# Fitting an antibody Fv to an acidic surface of an N-acetyltransferase

A lone leucine, flanked on each side by two acidic residues, marks the site on this N-acetyltransferase. The surrounding surface is built mostly from strands and includes a nonpolar patch of isoleucine and methionine side chains.

Target sequence: MISRLNKNEVDEIMRIWLDASMAAHDFIDKQYWIDKYEVVKNEYIPNSETFVYKDKNEIKGFISIINENFIGALFVDNKNQCEGIGSRLIDFVINKYNELSLTVYKDNLNAVDFYKKHNFKIISEDLDEDTNKVEFMMMRQRS

Starting antibody Fv: VH: QVQLQESGPGLVKPSQTLSLTCSFSGFSLTIPFPEVGWIRQPSGKGLEWLAYIDWEDDKNYNPSLKSRLTISKDTSKNQVSLKITSVTAADTAVYFCARPKRKAFAYWGQGTLVTVSS VL: DIQMTQSTSSLSASVGDRVTITCRASQRVWLLLAWYQQKPGKAVKLLIYYTSRLQSGVPSRFSGSGSGTDYTLTISSLQQEDFATYFCQQSEDDTYTFGQGTKLEIK

The predicted pose of the binder on its target:
């Protein structure tokens, strides 16, 4: 079941965000994600449209869209991998928005492969100065 | 800290070749991804991209000007040079070098004025 | 060749106003669009890349949006230091093409 984020669910998606970010990015110091927690919670989430996947009132993943064209976050709770939740979330927003883009670290191989399977293409790459890791810009257009 | 600085002749006579040098620091063209480009701005007018050169020595030029432009680099000196042949008064402008990141010019020099006059 | 048009060459506004500057491409640029600020006697400053991503050090009152051929820069509450000329720029075709600029003047 996919629904809009309620205000009382923010702390739960922030736990998912932090845990999943650190797990997916073992090539980046965990302190980087801890340092970003308050900015993501207090600035990025309130300025985005966030959808949650729930089963029996348990949030299992979420996707956040910024400015109707940028996927700011897509995370599945580590306990719920291999259930297709990520694909359900991305398919939901693909049906809502004409052009979608995102950035993803090159070394996050699983995420790069996931987005390629959903017809995102790499359109640029560059070094992220904050992490010194290569980032891809990926894009998909509804035909 | 990324810094770029242009140097040029200030005054050039018509029909001569304009030569510009960008000296930069805080990055190198010996490692992947960095590029350096040139943009100009005639007085009271907009910005016009001229060329770029990247770490692989790949070059790209503004199609409307490319027959007159040559870009090159000297990686040992952290310098990029631009030559514009057969200049006219239309080439009078402030010339900037800049480094793009993520398909946008993130770092700019201060600019150097070049006047083409008899 | 992709042409970028900023239909308004000059715009007057007061401190505190919400200001929107528009830019149109002659063809789709696939979100590869940037916004720049230029003040007299100052270096050109990148504000927005990839249509909506804020460059580091740029105040959050600046935002970008758009898709296809139509793009906007918004200043949510204009400050005295925001009076400047603003340029859009596309980078889809391995070239860089700028709009003509929009000068934002104090009313």

Residues are numbered sequentially along each chain, without an antibody numbering scheme, and binder residues carry the label VH or VL. However reasonable they seem, all structures and binding effects here are computed, not measured.

In the starting model, CDR-H3 faces the acidic stretch around target L127. VH K101 forms salt bridges with target D126 and E129, and VH R102 with target D128, E129 and E135. Nearby, VH F33 rests on target E125 and V134, while VL covers the nonpolar patch of target I123, M137 and M139. Each round alters the best design so far, called the parent sequence, and is judged against it.

## Round 1: VH K101Y and VL L31A

With VH K101Y and VL L31A, predicted binding is much stronger. The tyrosine gives up the lysine's salt bridges but lies along target D126, D128 and E129, hydrogen bonding to the D128 side chain and the E129 backbone. VH R99 takes over from VH R102 in pairing with target E129, and VH F33 gains contact with target D126 and L127. In CDR-L1, the alanine still meets target M139 but loses N69. This round cannot divide the credit, and both changes enter the parent sequence.

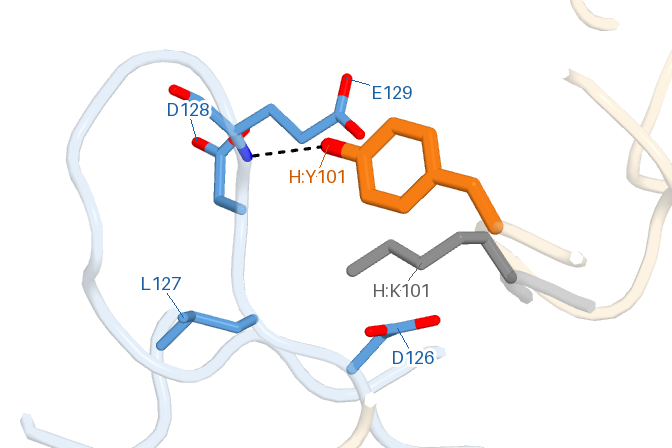
VH K101Y is shown with the old side chain in gray, the new one in orange, and target D126, L127, D128 and E129 in blue. Each close-up shows one of several predicted models, with close polar atoms joined by dashes; some don't hold up in repeat predictions, and the text doesn't count them.

## Round 2: VH Y101K and VL W30Q

Combining VH Y101K with VL W30Q lowers predicted affinity. The lysine pairs with target D126 but lacks the hydrogen bond to D128. In CDR-L1, the tryptophan touches target I123 and M139, whereas glutamine reaches only M139. Either loss could matter, and neither change is kept.

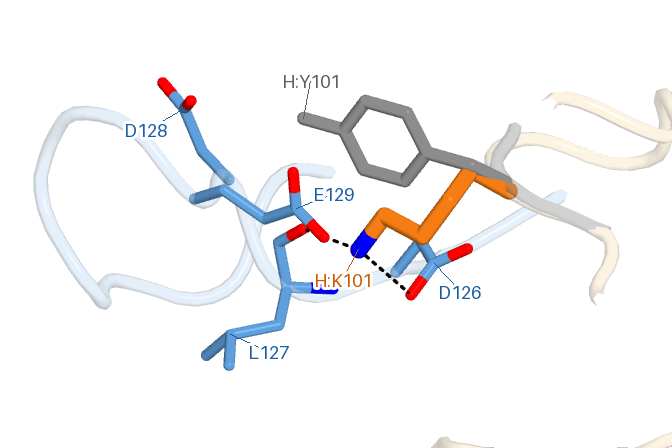
VH Y101K appears beside target D126, L127, D128 and E129.

## Round 3: VH E35A

VH E35A is predicted to be tolerated, with binding about the same. Removing a negative charge might seem useful against an acidic site, but neither side chain at this CDR-H1 position makes lasting contact with the target. The parent sequence retains glutamate.

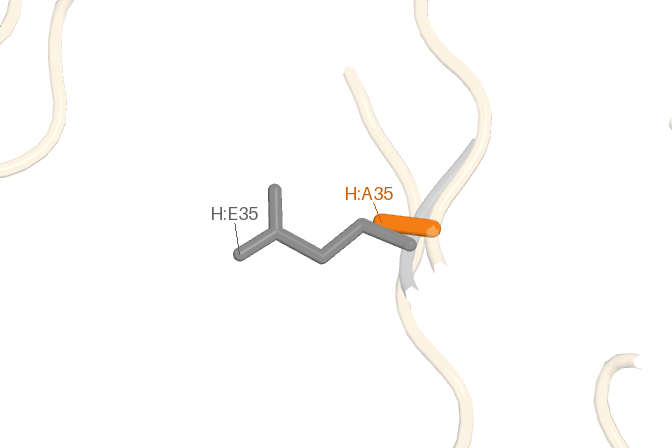
VH E35A is shown with no target residue near enough to draw.

## Round 4: VH F33M

VH F33M is predicted to be highly damaging. The phenylalanine in CDR-H1 spans target E125, D126, L127 and V134, and a flexible methionine may be a poor substitute for its broad, rigid ring. The variant cannot be placed reliably on the target, so its contacts are unknown. It is set aside.

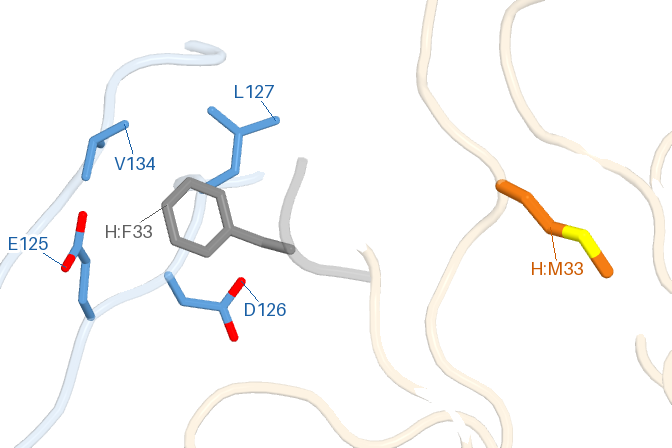
VH F33M is overlaid on the parent's pose, near target E125, D126, L127 and V134.

## Round 5: VL E92R

The predicted effect of VL E92R is positive. Neither residue at this CDR-L3 position touches the target consistently, and elsewhere VL A31 loses its packing on target M139 and VL S52 its backbone hydrogen bond to target N67. Contacts therefore do not explain the gain, though the charge reversal may improve long-range attraction to the acidic surface. The arginine is carried forward.

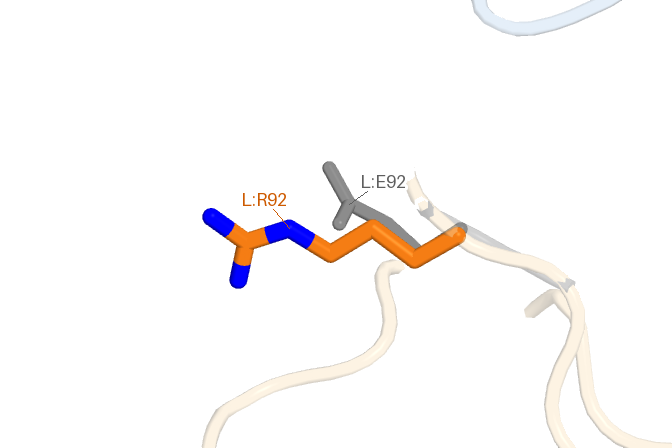
VL E92R is pictured without target residues, as none lies close by.

## Round 6: VH R102H and VL Y50L

Together, VH R102H and VL Y50L are predicted to destabilize the complex severely. The arginine bridges to target D128 and E135, a role that a shorter, mostly neutral histidine is unlikely to fill. The CDR-L2 tyrosine lies against target T103 and M137 and hydrogen bonds to S124, which a leucine side chain cannot do. No dependable model of the complex emerges, the two effects cannot be separated, and the pair is dropped.

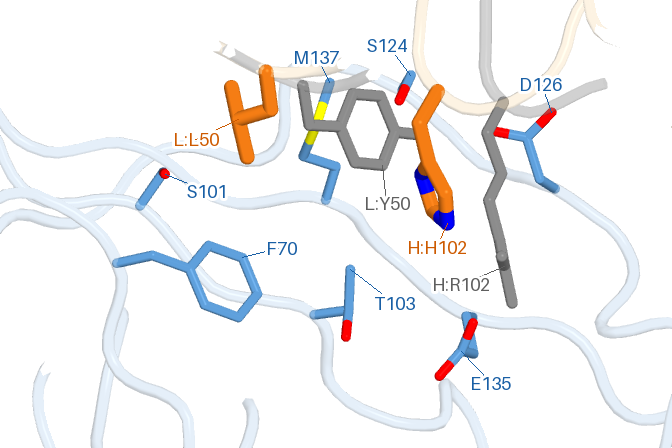
VH R102H and VL Y50L appear with target F70, S101, T103, S124, D126, E135 and M137.

## Round 7: VH Y101K and VL D93N

VH Y101K with VL D93N gives weaker predicted binding. Lysine restores salt bridges to target D126 and E129, but the tyrosine's hydrogen bonds disappear. VH Y107 also lets go of target E129, and VL R28 of target E99. VL position 93 has no stable target contact before or after. The parent sequence stands.

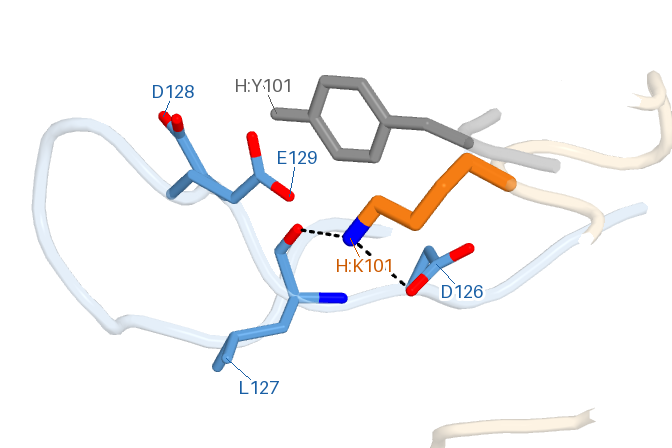
VH Y101K is drawn against the target stretch from D126 to E129.

## Round 8: VH Y101V and VL W30E

After VH Y101V and VL W30E, predicted affinity is much lower. The short valine only grazes target D126 and E129 and has no polar group to replace the hydroxyl. Glutamate keeps the tryptophan's contact with target M139, but puts a charge beside a nonpolar side chain. Both changes may contribute, and both are discarded.

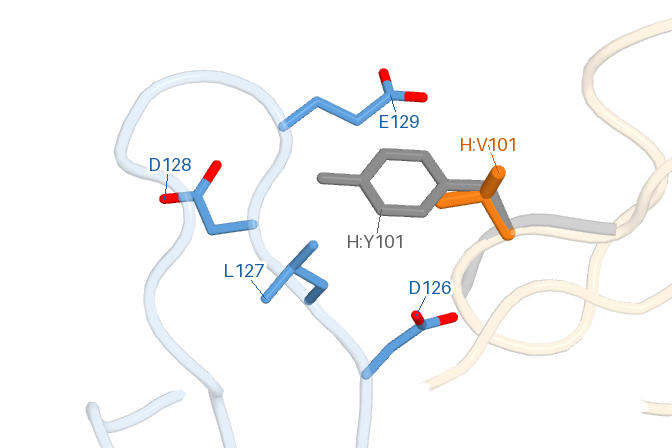
VH Y101V is seen with target D126, L127, D128 and E129.

## Round 9: VH Y101K

On its own, VH Y101K has a negative predicted effect. Lysine forms salt bridges with target D126 and E129 and a hydrogen bond to the L127 backbone. The price is the tyrosine's hydrogen bonds and the hold of VH Y107 on target E129. This isolates a preference for tyrosine, which stays. One possible reason is that exposed salt bridges often repay little more than the cost of stripping water from their charges.

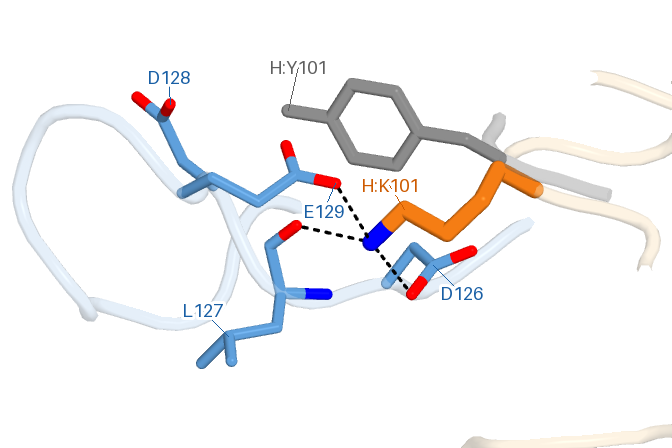
The single change VH Y101K is shown beside target D126 through E129.

## Round 10: VL W30E and VL A31P

The neighboring changes VL W30E and VL A31P weaken predicted binding. Where alanine only skims the surface, proline contacts target S101, I123, M137 and M139. The glutamate, however, leaves target M139 and hydrogen bonds to N69, close to the like charge of E99. VL Y50 also loses its hydrogen bond to target S124. Repulsion and lost contacts may outweigh the added packing, and neither change is retained.

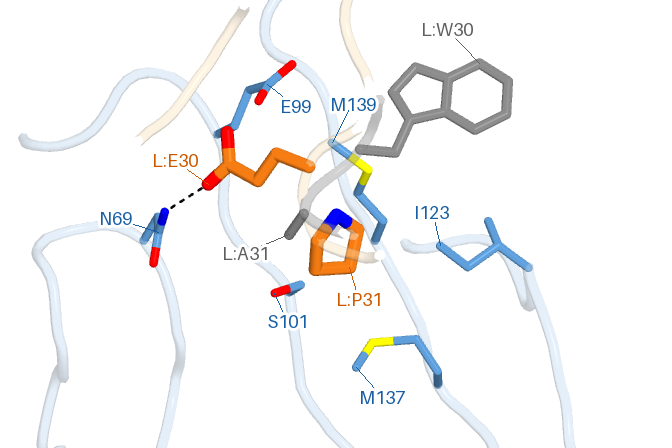
VL W30E and VL A31P appear near target N69, E99, S101, I123, M137 and M139, with the parent overlaid on the new pose.

## Round 11: VH K103H

VH K103H makes predicted binding much weaker. Both side chains rest on target S124, and the VL G66 backbone even gains a hydrogen bond to target N69, so the contacts leave the result unexplained. Losing positive charge from CDR-H3 is one possible cause. Lysine remains.

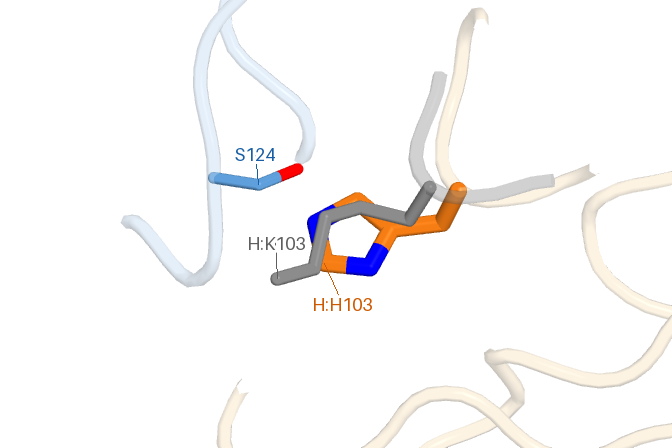
VH K103H is shown next to target S124.

## Round 12: VH Y101F

The predicted effect of VH Y101F is strongly negative. The change removes only a hydroxyl, yet the variant's position on the target becomes uncertain. Since lysine costs less here, the acidic stretch appears to value a hydrogen bond donor at the end of a long side chain more than a ring alone. Tyrosine offers both and is kept.

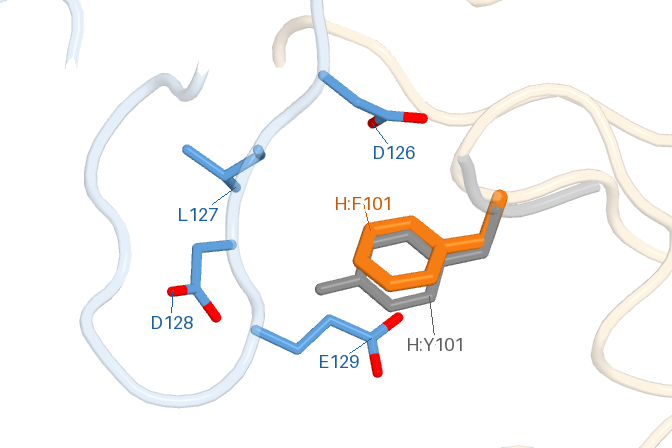
VH Y101F is drawn with target D126, L127, D128 and E129.

## Round 13: VH F33G

VH F33G is predicted to destabilize the complex greatly. Glycine removes the side chain that covers target E125, D126, L127 and V134, and it may also loosen the loop. No trustworthy bound arrangement results. Taken with the methionine variant, this suggests a need for the ring's size and shape, and phenylalanine stays.

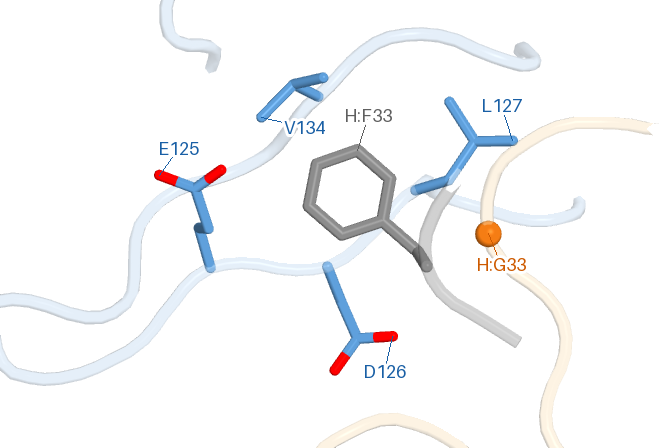
VH F33G appears alongside target E125, D126, L127 and V134.

## Round 14: VH P34S

VH P34S is predicted to be advantageous. Neither proline nor serine has a persistent target contact. Elsewhere, VL L32 gains packing on target M137 and VL T51 on target N69, while VL S52 loses it on target N67. The benefit is presumably indirect, perhaps because a less constrained backbone beside VH F33 lets the Fv settle differently. Serine joins the parent sequence.

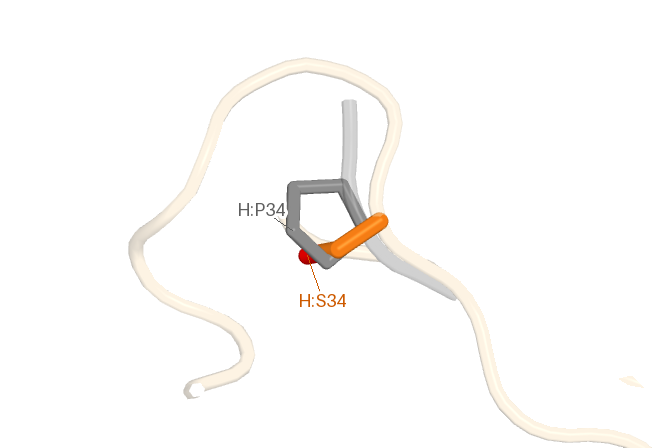
VH P34S is shown with no target residue within drawing distance.

## Round 15: VH Y101K and VL L32Y

Pairing VH Y101K with VL L32Y sharply lowers predicted affinity. In the parent sequence, the VH tyrosine hydrogen bonds to the acidic stretch and the VL leucine fits against target I123 and M137. The variant's contacts cannot be assigned with confidence. Lysine alone costs less in round 9, hinting that the bulkier VL residue adds harm, although the parent sequences differ. Both changes are rejected.

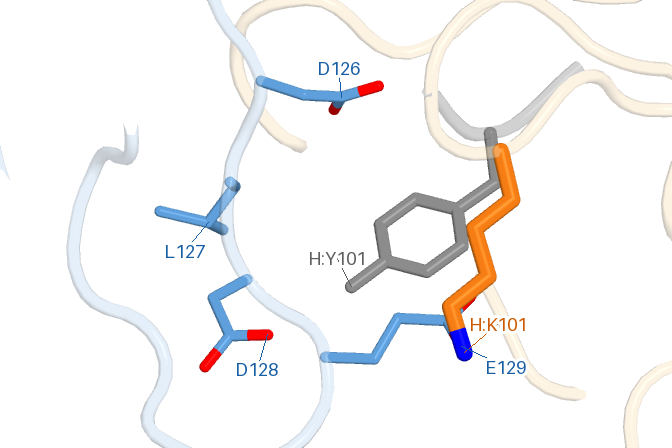
VH Y101K is laid onto the parent's pose beside target D126 through E129.

## Round 16: VH P32F

With VH P32F, predicted binding is far weaker. Both residues merely brush target L127. VL T51 loses contact with target N69 and VL S52 regains target N67, but these shifts hardly explain so large an effect. The proline, which is retained, may help to shape CDR-H1.

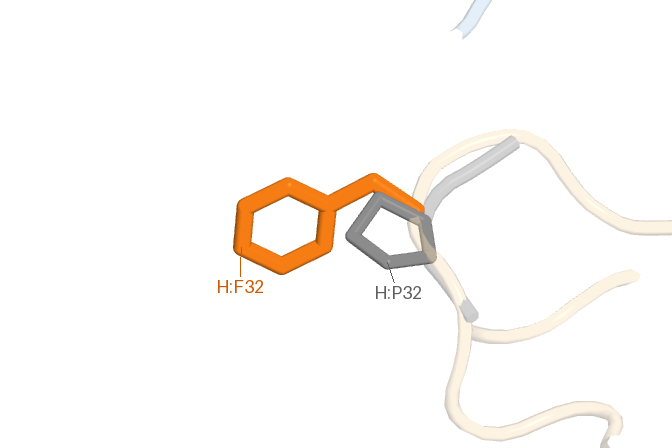
VH P32F is pictured with no target residue close enough to include.

## Round 17: VH I31T

VH I31T leaves predicted affinity essentially unchanged. Isoleucine and threonine each make only glancing contact with target L127, consistent with a position at the rim of the interface. The change is not adopted.

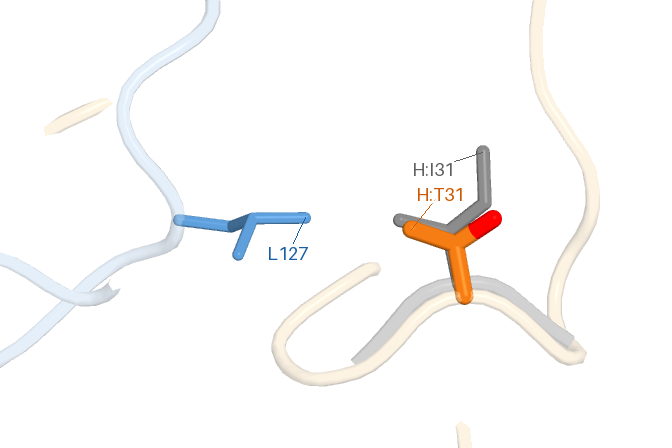
VH I31T is shown near target L127.

## The design with VH P34S, VH K101Y, VL L31A and VL E92R

The best design of the series is the one from round 14. Its predicted binding is much stronger than that of the starting Fv, and its interface is modelled with confidence.

Final sequence: VH: QVQLQESGPGLVKPSQTLSLTCSFSGFSLTIPFSEVGWIRQPSGKGLEWLAYIDWEDDKNYNPSLKSRLTISKDTSKNQVSLKITSVTAADTAVYFCARPYRKAFAYWGQGTLVTVSS VL: DIQMTQSTSSLSASVGDRVTITCRASQRVWALLAWYQQKPGKAVKLLIYYTSRLQSGVPSRFSGSGSGTDYTLTISSLQQEDFATYFCQQSRDDTYTFGQGTKLEIK

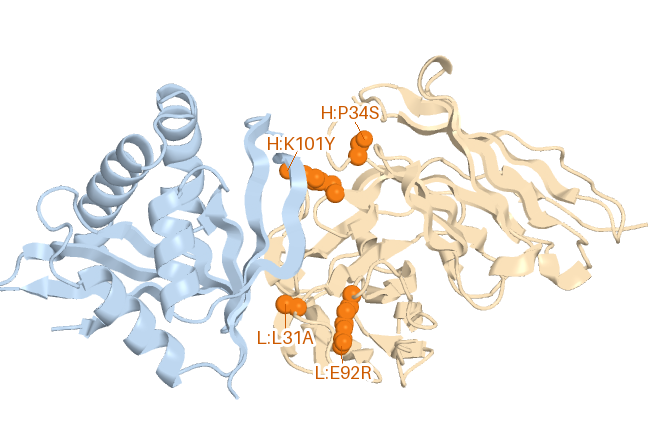
The whole complex shows the target in pale blue and the binder in pale orange, with orange spheres for the side chains changed by VH P34S, VH K101Y, VL L31A and VL E92R.

## What this target wants from a binder

Along the acidic stretch, the predictions favor aromatic packing combined with hydrogen bond donors. The clearest preferences are phenylalanine at VH 33, covering target E125 to L127 and V134, and tyrosine at VH 101, bonding to target D128 and E129 with VH Y107 alongside. Positive charge surrounds them: VH R99 pairs with target E129, VH R102 pairs with target D128 and E135, and lysine is strongly preferred to histidine at VH 103.

Around the nonpolar patch, the favored design sets VL W30, L32 and Y50 against target I123, M137 and T103, while VL R28 pairs with target E99. The needs of those three packing positions are less certain, because each is altered only alongside another change. Away from direct contact, the predictions favor serine at VH 34 and arginine at VL 92.

They argue against removing the ring at VH 33, the hydroxyl at VH 101 or the positive charges at VH 102 and 103, and more tentatively against an acid at VL 30. Prolines need individual judgment: replacing VH P34 with serine raises predicted affinity, whereas replacing VH P32 with phenylalanine greatly lowers it.